# Shaping a nanobody against a Listeriaceae DNA alkylation repair enzyme

The target was a DNA alkylation repair enzyme from Listeriaceae. The site was a largely helical surface with an adjoining loop, where hydrophobic side chains lay among acidic residues and lysines.

Target sequence: MKDIQALFRANRSLEEAGPMEAYMKNQFTFLGIKAGKRKKLLAEFIKENGAPTDLLDYVIVLFKEEEREFQHVAIDLLSRYGKEQPREAIQVYEKLIVTKSWWDTVDGLAGTIISNHFKLYPDLIPTYNEAWINGENIWLARTAILFQLKYKEQTDTELLFSNCEKWLGSKEFFIQKAIGWALRQYAKVDSDAVHVFVNTHPLAPLSRREALKHIGDT

Starting nanobody (VHH): EVQLVESGGGLVQPGGSLRLSCAASRFFFQIMDMYWVRQAPGKGLEWVSEINWLTDSTKYPDSVKGRFTISRDNAKNTLYLQMNSLRPEDTAVYYCAADVGYLAALAGGGRIYRGQGTLVTVSS

This is the structural model for those sequences.
Amino acid sequence: MKDIQALFRANRSLEEAGPMEAYMKNQFTFLGIKAGKRKKLLAEFIKENGAPTDLLDYVIVLFKEEEREFQHVAIDLLSRYGKEQPREAIQVYEKLIVTKSWWDTVDGLAGTIISNHFKLYPDLIPTYNEAWINGENIWLARTAILFQLKYKEQTDTELLFSNCEKWLGSKEFFIQKAIGWALRQYAKVDSDAVHVFVNTHPLAPLSRREALKHIGDT
Amino acid sequence: EVQLVESGGGLVQPGGSLRLSCAASRFFFQIMDMYWVRQAPGKGLEWVSEINWLTDSTKYPDSVKGRFTISRDNAKNTLYLQMNSLRPEDTAVYYCAADVGYLAALAGGGRIYRGQGTLVTVSS
């Protein structure tokens, strides 16, 4: 695979980088390439060079790069080609969730990459969900709460509610927000179940408000 | 499953040099923090060097700093320890080790994987 890093660095914008860095609380350096242009550049690169061989090696390299857009590119690549990866790729995905962690990378990993991988290999769910929900890393816990976001009627409701219950006492903003988000999405499938859950458990105000956003408080 | 196999040990005179290798299975090597530890006869384990998977930064205790160099070759899934200016007190079984951290499937039995070791003897 040819050097995508050179292509992206040739398109850097100092003017755009500053506001993007500020938006992420100055935790990361940016080239200044917004999501629309990032996806266009990636598509042009693939059209010219083909899909990367050794995808997991490639995305690991991109996660090591200083500039944040390369972590976003890694997630874009995993979203597009991750379904071709072996069962053991979960070990790489887990490591990426805890590497340079913030909502911008973790939510893509959880909502698409882990979600798709668990659909392909559902027997992995008990081991990894148990480790993540009972551990101390909030980004792995957030992933356990969020990986069913797109499952709709195929949501394992017992697991979803059990994961939320485990973390109801958390004061972490990103956990409270994840609980609210997951319940809001599941309410599109079964609003009565979400009403029962919210009314029989001590949700943080943020979690409750988000969960009920589209179905109302009753 | 992570597997670690050390090699390159042997007999060497004081002041000599030796390079240890540790062959790891698969690309998962490249996402692990890697270590060399040693155990001298009748003693406990002593940390000898560390390399960070993300930044490649290295750390050493004062007892080996300046004499030992840890490095990794991710393309070959191999960890190295270059040992220079060897002393009799460096005599030990040397192990490579991996910290599996947050890897749920690998952490079930513990956080650290260790190979079976390679013996280094420094004597005249």
């Amino acid at each position: 695979m040819k050097d995508i890093q050179a292509l992206f660095r040739a398109n850097r914008s100092l003017e755009e980088a500053g506001p993007m860095e500020a938006y992420m609380k100055n935790q990361f350096t940016f080239l200044g390439i917004k999501a629309g242009k990032r996806k266009k550049l990636l598509a042009e690169f693939i059209k010219e060079n083909g899909a990367p061989t050794d995808l997991l090696d490639y995305v690991i390299v991109l996660f090591k790069e200083e500039e944040r857009e390369f972590q976003h590119v890694a997630i874009d690549l995993l979203s597009r080609y991750g379904k071709e990866q072996p069962r053991e790729a979960i070990q790489v995905y887990e490591k990426l969730i805890v590497t340079k962690s913030w909502w911008d990378t973790v939510d893509g990993l959880a909502g698409t990459i882990i979600s798709n991988h668990f659909k392909l290999y559902p027997d992995l769910i008990p081991t990894y969900n148990e480790a993540w929900i009972n551990g101390e890393n909030i980004w792995l816990a957030r992933t356990a709460i969020l990986f069913q976001l797109k499952y709709k009627e195929q949501t394992d409701t017992e697991l979803l509610f059990s994961n939320c219950e485990k973390w109801l006492g958390s004061k972490e903003f990103f956990i409270q927000k994840a609980i609210g988000w997951a319940l809001r999405q599941y309410a599109k499938v079964d609003s009565d179940a979400v009403h029962v859950f919210v009314n029989t458990h001590p949700l943080a105000p943020l979690s409750r408000r988000e969960a009920l956003k589209h179905i109302g408080d009753t | 499953e992570v597997q670690l196999v050390e090699s390159g040990g042997g007999l060497v005179q004081p002041g000599g040099s030796l390079r240890l290798s540790c062959a790891a299975s698969r690309f998962f090597f490249q996402i692990m923090d890697m270590y060399w530890v040693r155990q001298a006869p009748g003693k406990g384990l002593e940390w000898v060097s560390e390399i960070n998977w993300l930044t490649d930064s290295t750390k050493y205790p004062d007892s080996v700093k300046g004499r030992f160099t840890i490095s990794r070759d991710n393309a070959k899934n191999t960890l190295y320890l270059q040992m220079n200016s060897l002393r009799p007190e460096d005599t030990a079984v040397y192990y490579c080790a991996a910290d599996v951290g947050y890897l749920a499937a690998l952490a079930g039995g513990g956080r650290i994987y260790r190979g079976q070791g390679t013996l280094v003897t420094v004597s005249s």

All structures and outcomes described here were computed predictions, and none was checked by experiment. Residues are numbered sequentially along each chain, not by an antibody scheme.

In the starting model, the binder's CDR1 laid Phe28 and Ile31 around target Val92, while its Gln30 hydrogen-bonded to target Asp57. In CDR2, Trp53 and Leu54 covered target Lys64 and Thr99. CDR3 offered backbone hydrogen bonds to target Glu94 and rested its Tyr102 against target Val98 and Leu140.

## CDR1 and the neighbouring loops

With F28Q, Q30E and L103N in place, predicted binding fell relative to the starting design, which remained the baseline. Binder Phe28 had covered target Glu88, Gln91 and Val92; glutamine kept only Val92, though it found a hydrogen bond to target Asp57. Binder Glu30 put a negative charge beside that same aspartate, replacing a hydrogen bond with a likely repulsion. In CDR3, Asn103 lost the backbone bond to target Glu94. Any of these could have contributed.

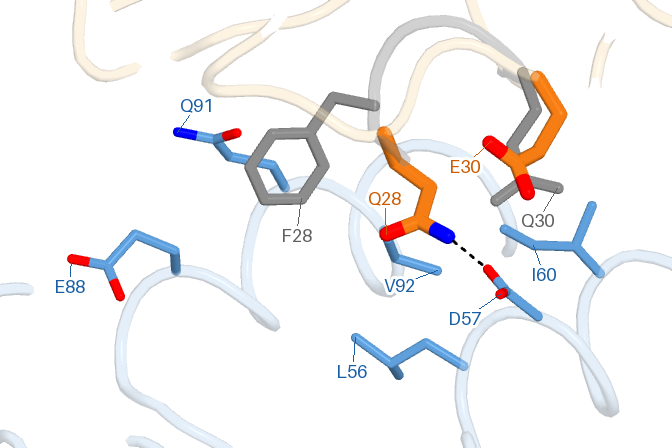
F28Q and Q30E, with old side chains in gray, new ones in orange and target residues, including Asp57, Ile60, Gln91 and Val92, in blue. Each close-up shows one of several predicted models, with close polar atoms joined by dashes; the discussion ignores those that don't recur across predictions.

Once F28N, I31E and Y102I were made, the binder was predicted to grip far more loosely than the baseline. The mutant could not be placed reliably, so its contacts were unknown. Binder Ile31 had nestled among target Ile60, Val92 and Lys95. A carboxylate there would probably be costly to bury, especially with the neighbouring Phe28 ring of the binder also gone.

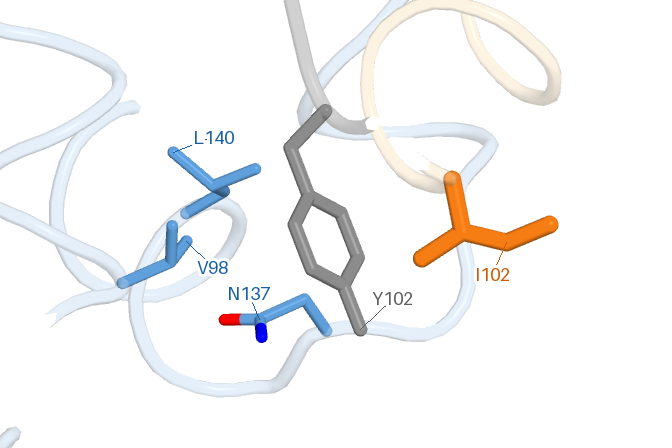
Y102I near target Val98, Asn137 and Leu140, with the mutant laid onto the earlier design's pose.

As far as modelled binding went, F28K, Q30I and Y102I together were detrimental. Binder Lys28 formed salt bridges with target Asp54 and Asp57, but binder Ile30, though still against target Ile60, could no longer hydrogen-bond to Asp57. The pose shifted: binder residue 102 left target Val98 and Leu140 for Glu94, and binder Leu103 lost its backbone bond to that glutamate. The new salt bridges apparently did not repay these losses.

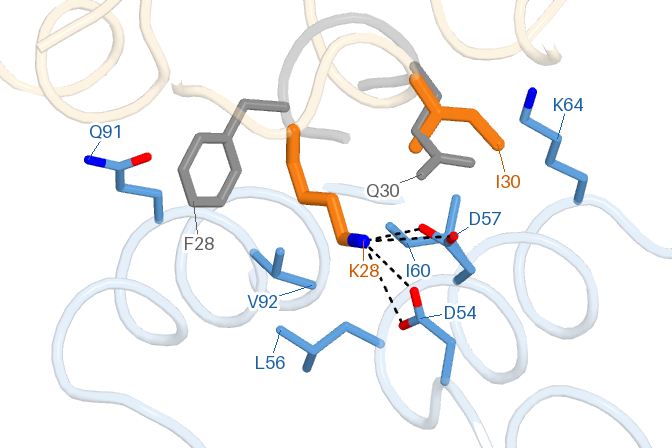
F28K and Q30I with target Asp54, Leu56, Asp57, Ile60 and Val92.

F27P, L54R and L103I left the predicted hold looser than the baseline's. Proline gave up the contact between binder Phe27 and target Leu56. In CDR2, Arg54 lost target Thr99 and stayed beside target Lys64 and Lys100, presumably poor company for another positive charge. Binder Ile103 kept the backbone bond to target Glu94 and reached target Tyr128, while binder Ala104 and Ala105 came away from that ring.

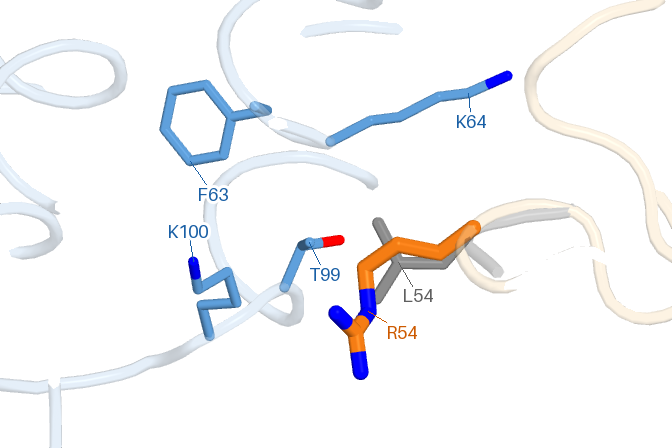
L54R with target Phe63, Lys64, Thr99 and Lys100.

## Around the rim of the interface

When the binder was mutated by L103K, it was expected to bind about as strongly. Binder Leu103 had touched target Gln91 and bonded through its backbone to Glu94, whereas lysine found no lasting partner. Binder Leu54 and Ala104 also slipped from target Lys100 and Tyr128, respectively. That tolerance suggested the leucine at 103 contributed little. The mutation was not kept.

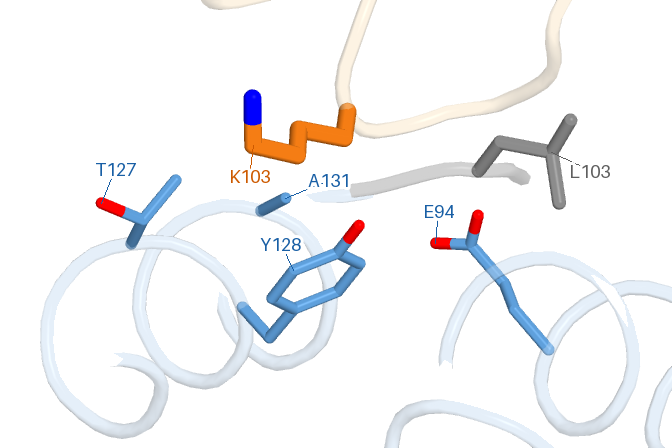
L103K near target Glu94, Thr127, Tyr128 and Ala131, with the old binder laid onto the new pose.

With S57I made, predicted recognition of the target continued essentially unaltered. Neither serine nor isoleucine at this CDR2 position engaged the target, and the loss of a contact between binder Phe28 and target Gln91 carried no evident cost. The baseline stood.

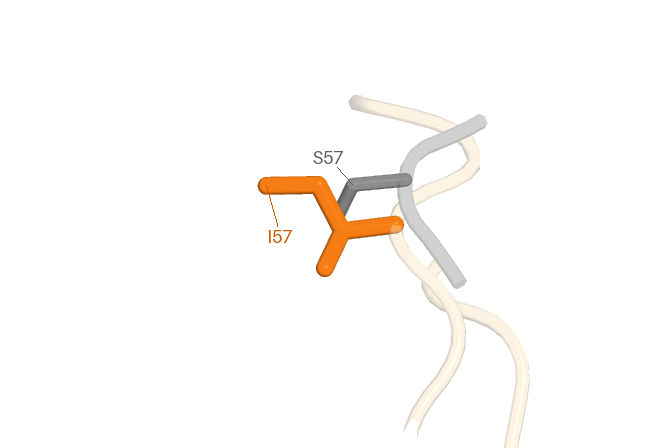
S57I, with no target residue close enough to be drawn.

With Q30N in place, computed binding stayed level. The shorter amide still hydrogen-bonded to target Asp57 and leaned on Ile60, so either length seemed to serve. In CDR3, Tyr102 lost target Val98 and Leu103 lost target Gln91 and Glu94, without apparent penalty. The baseline retained glutamine.

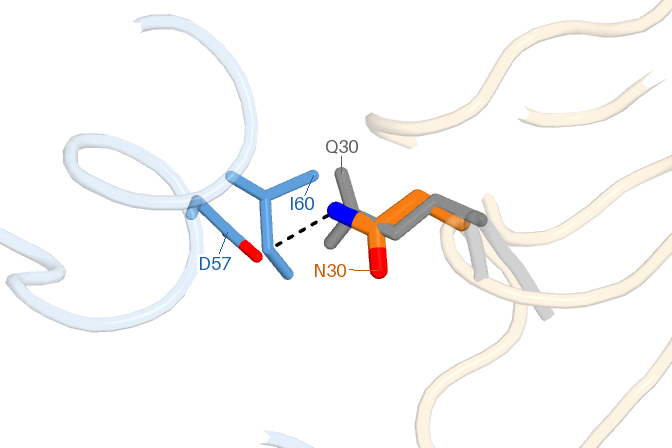
Q30N with target Asp57 and Ile60.

## CDR3 and target Glu94

Once T58A, Y102T and A105G were made, the binder was predicted to grip more tightly, and this mutant became the baseline. In a shifted pose, binder Thr102 abandoned the tyrosine's place on target Val98 and Leu140. It hydrogen-bonded to target Glu94 through both backbone and side chain, and fitted against target Thr127, Tyr128 and Ala131. Threonine carries its hydroxyl close to the main chain, which suits holding a carboxylate with both.

Binder Ala58 remained out of contact, and binder residues 104 and 105 left target Tyr128. The backbone bonds from binder Trp53 to target Lys64 and from binder Leu103 to target Glu94 also went. The threonine offered a plausible explanation, but its effect could not be separated from those of the other mutations.

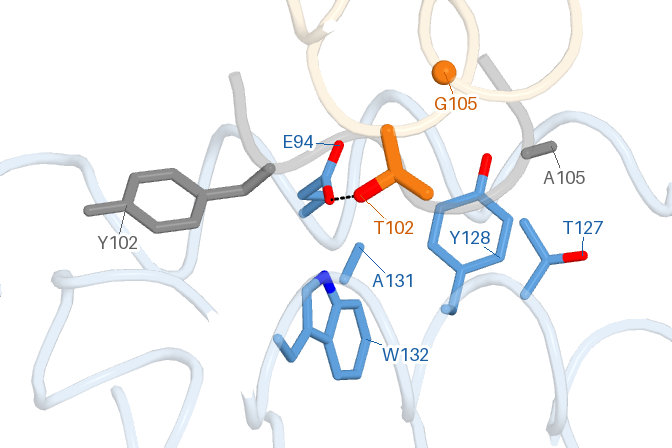
Y102T and A105G with target Glu94, Thr127, Tyr128 and Ala131, the old binder laid onto the new pose.

For predicted binding, the combination Q30M, W53Y and T102V was strongly detrimental. Valine has nearly threonine's shape but no hydroxyl, and binder Val102 lost the bonds to target Glu94 and returned to target Val98 and Leu140. Binder Met30 lost the bond to target Asp57. New hydrogen bonds, from binder Tyr53 to target Lys64 and Thr99 and from binder Ala104 to target Glu94, evidently did not compensate. This fitted a preference for side-chain donors at the two acids, without proving it.

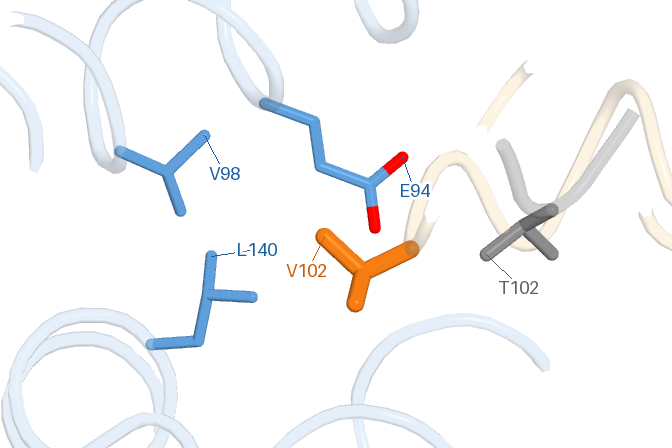
T102V with target Glu94, Val98 and Leu140, the old binder laid onto the new pose.

## The end of CDR1 and the tip of CDR2

M32A left the modelled hold tighter than the baseline's and was carried forward. Neither methionine nor alanine at this CDR1 position made persistent contact with the target, so the contacts did not explain the gain. A smaller side chain may have let the loop settle more easily, but that was conjecture.

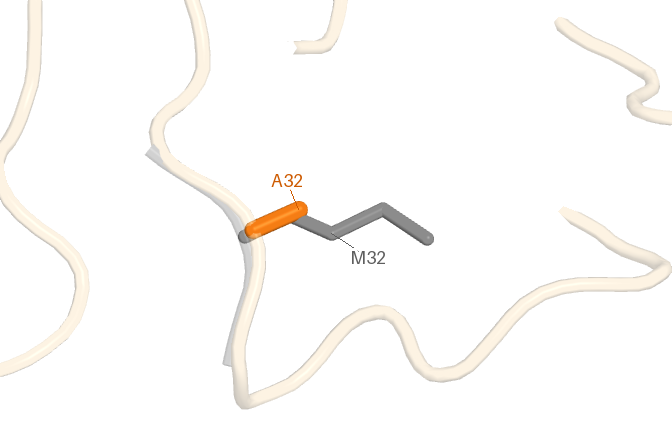
M32A, with no target residue near enough to be shown.

When this new baseline was mutated by L54W, it was predicted to bind far less strongly. Tryptophan kept the leucine's contacts with target Lys64, Thr99 and Lys100 and added Phe63, while binder Ile31 gained target Gln91. The contacts alone therefore gave no reason for the drop. Perhaps the indole was too bulky to sit comfortably between helix and loop, which would also fit the earlier loss in the mutant carrying arginine here.

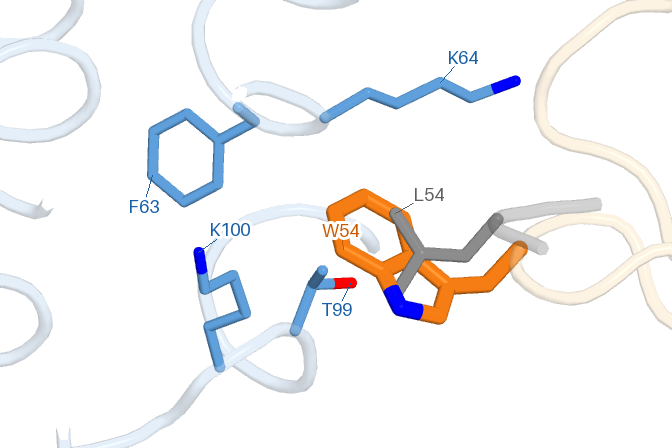
L54W with target Phe63, Lys64, Thr99 and Lys100.

## The surface around target Gln91 and Val92

After I31M, T102L, L103G and L106S were made, computed recognition deteriorated sharply. Binder Met31 reached the same target residues as isoleucine but lost the backbone bond to target Lys95. The pose shifted, and binder Leu102 lay against target Gln91 and Glu94, giving up the threonine's hydrogen bonds and its seat on target Tyr128 and Ala131. Binder Gly103 and Ser106 only grazed the surface. Again a large loss accompanied removal of the threonine, and again other mutations came with it.

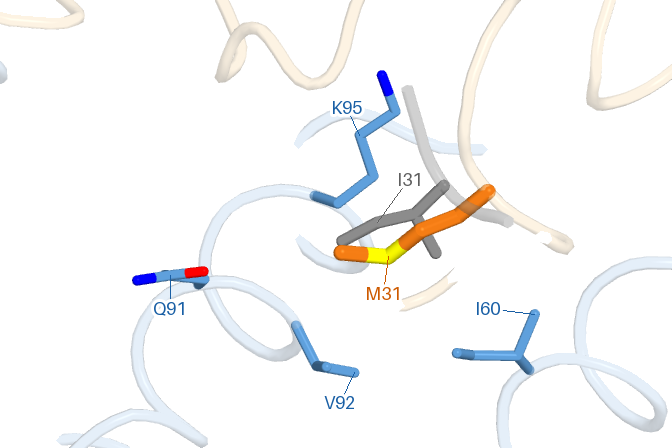
I31M with target Ile60, Gln91, Val92 and Lys95.

With F28I in place, predicted binding stayed about level, and the baseline kept phenylalanine. That ring now spanned target Leu56, Glu88, Gln91 and Val92. Isoleucine covered only Gln91 and Val92, but added a backbone hydrogen bond to Gln91, which binder Ile31 also came to touch. The new contacts seemed to offset the smaller footprint.

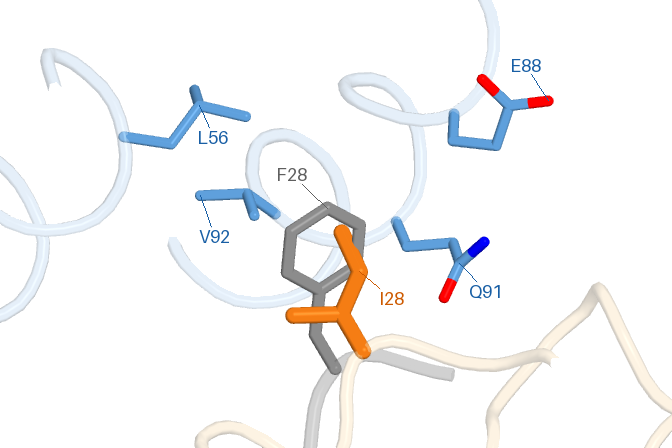
F28I with target Leu56, Glu88, Gln91 and Val92.

Once F27I, F28Y, L103I and R111L were made, the binder was expected to grip far more loosely than the baseline. Binder Tyr28 kept the phenylalanine's contacts and added target Ala89, while binder residues 27 and 111 had little or no contact before or after. Binder Ile103 moved from target Gln91 to Tyr128, and binder Thr102 lost target Tyr128 and Ala131 while leaning more on Glu94. Displacement of the threonine may have mattered, though no single mutation could be blamed.

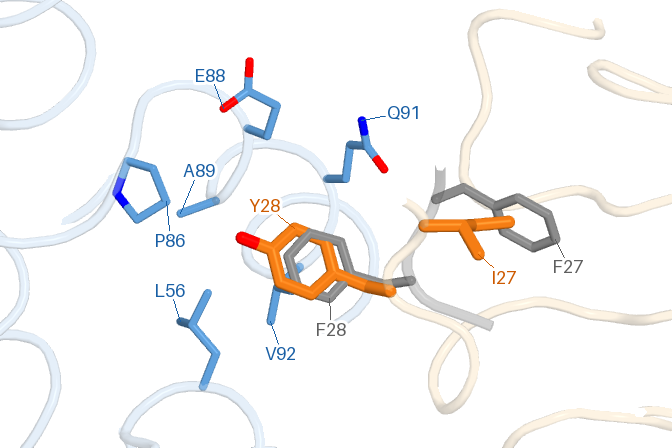
F28Y and F27I with target Leu56, Glu88, Ala89, Gln91 and Val92.

As far as predicted binding went, F28I, N52S, S57I and A107R together were beneficial, and all were kept. Binder Ile28 again made its backbone bond to target Gln91, and binder Ile31 gained Gln91 while losing its backbone bond to target Lys95. Binder Ser52, Ile57 and Arg107 had no stable partners on the target. F28I and S57I had each been neutral alone, the latter on an earlier baseline, so the gain may have come from N52S, A107R or the combination. The contacts did not settle which.

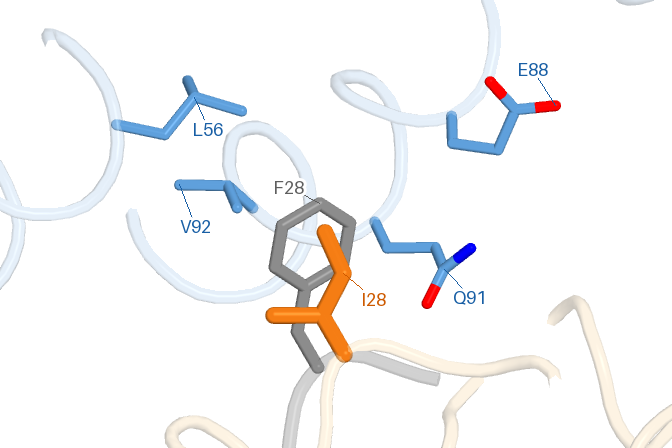
F28I in the combined mutant, with target Leu56, Glu88, Gln91 and Val92.

## The interface as a whole

That mutant was the best design overall, with a confidently modelled interface and predicted binding far better than at the start. It carried F28I, M32A, N52S, S57I, T58A, Y102T, A105G and A107R.

Final sequence: EVQLVESGGGLVQPGGSLRLSCAASRFIFQIADMYWVRQAPGKGLEWVSEISWLTDIAKYPDSVKGRFTISRDNAKNTLYLQMNSLRPEDTAVYYCAADVGTLAGLRGGGRIYRGQGTLVTVSS

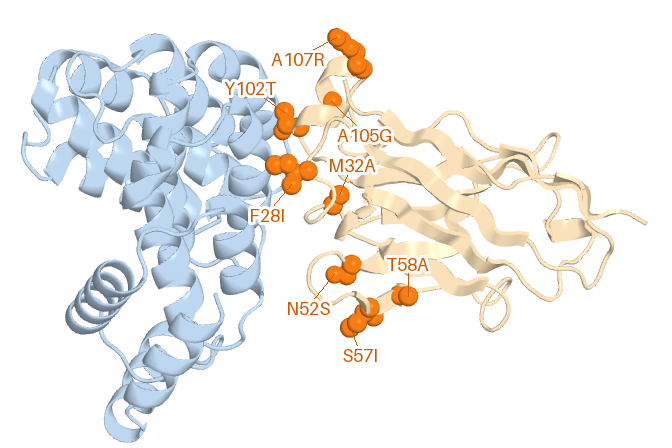
The whole final complex, with the target pale blue, the binder pale orange and side chains that differ from the start as orange spheres.

The predictions favored a binder that covered the target's hydrophobic patches and offered hydrogen bonds to its acids. In CDR1, that meant isoleucine or phenylalanine at 28 over target Gln91 and Val92, isoleucine at 31 among target Ile60, Val92 and Lys95, and glutamine or asparagine at 30 for target Asp57. Alanine was preferred to methionine at binder position 32, despite making no contact. In CDR2, Trp53 and a moderately sized Leu54 covered target Lys64 and Thr99. In CDR3, the favored designs had a small hydroxyl-bearing residue, Thr102, bonding to target Glu94 and fitting against target Tyr128 and Ala131.

The clearest thing to avoid in the binder was tryptophan at 54. On the weaker evidence of combined mutations, the predictions also disfavored polar or charged residues at 28, acidic or nonpolar ones at 30, glutamate or methionine at 31, arginine at 54 and purely aliphatic side chains at 102.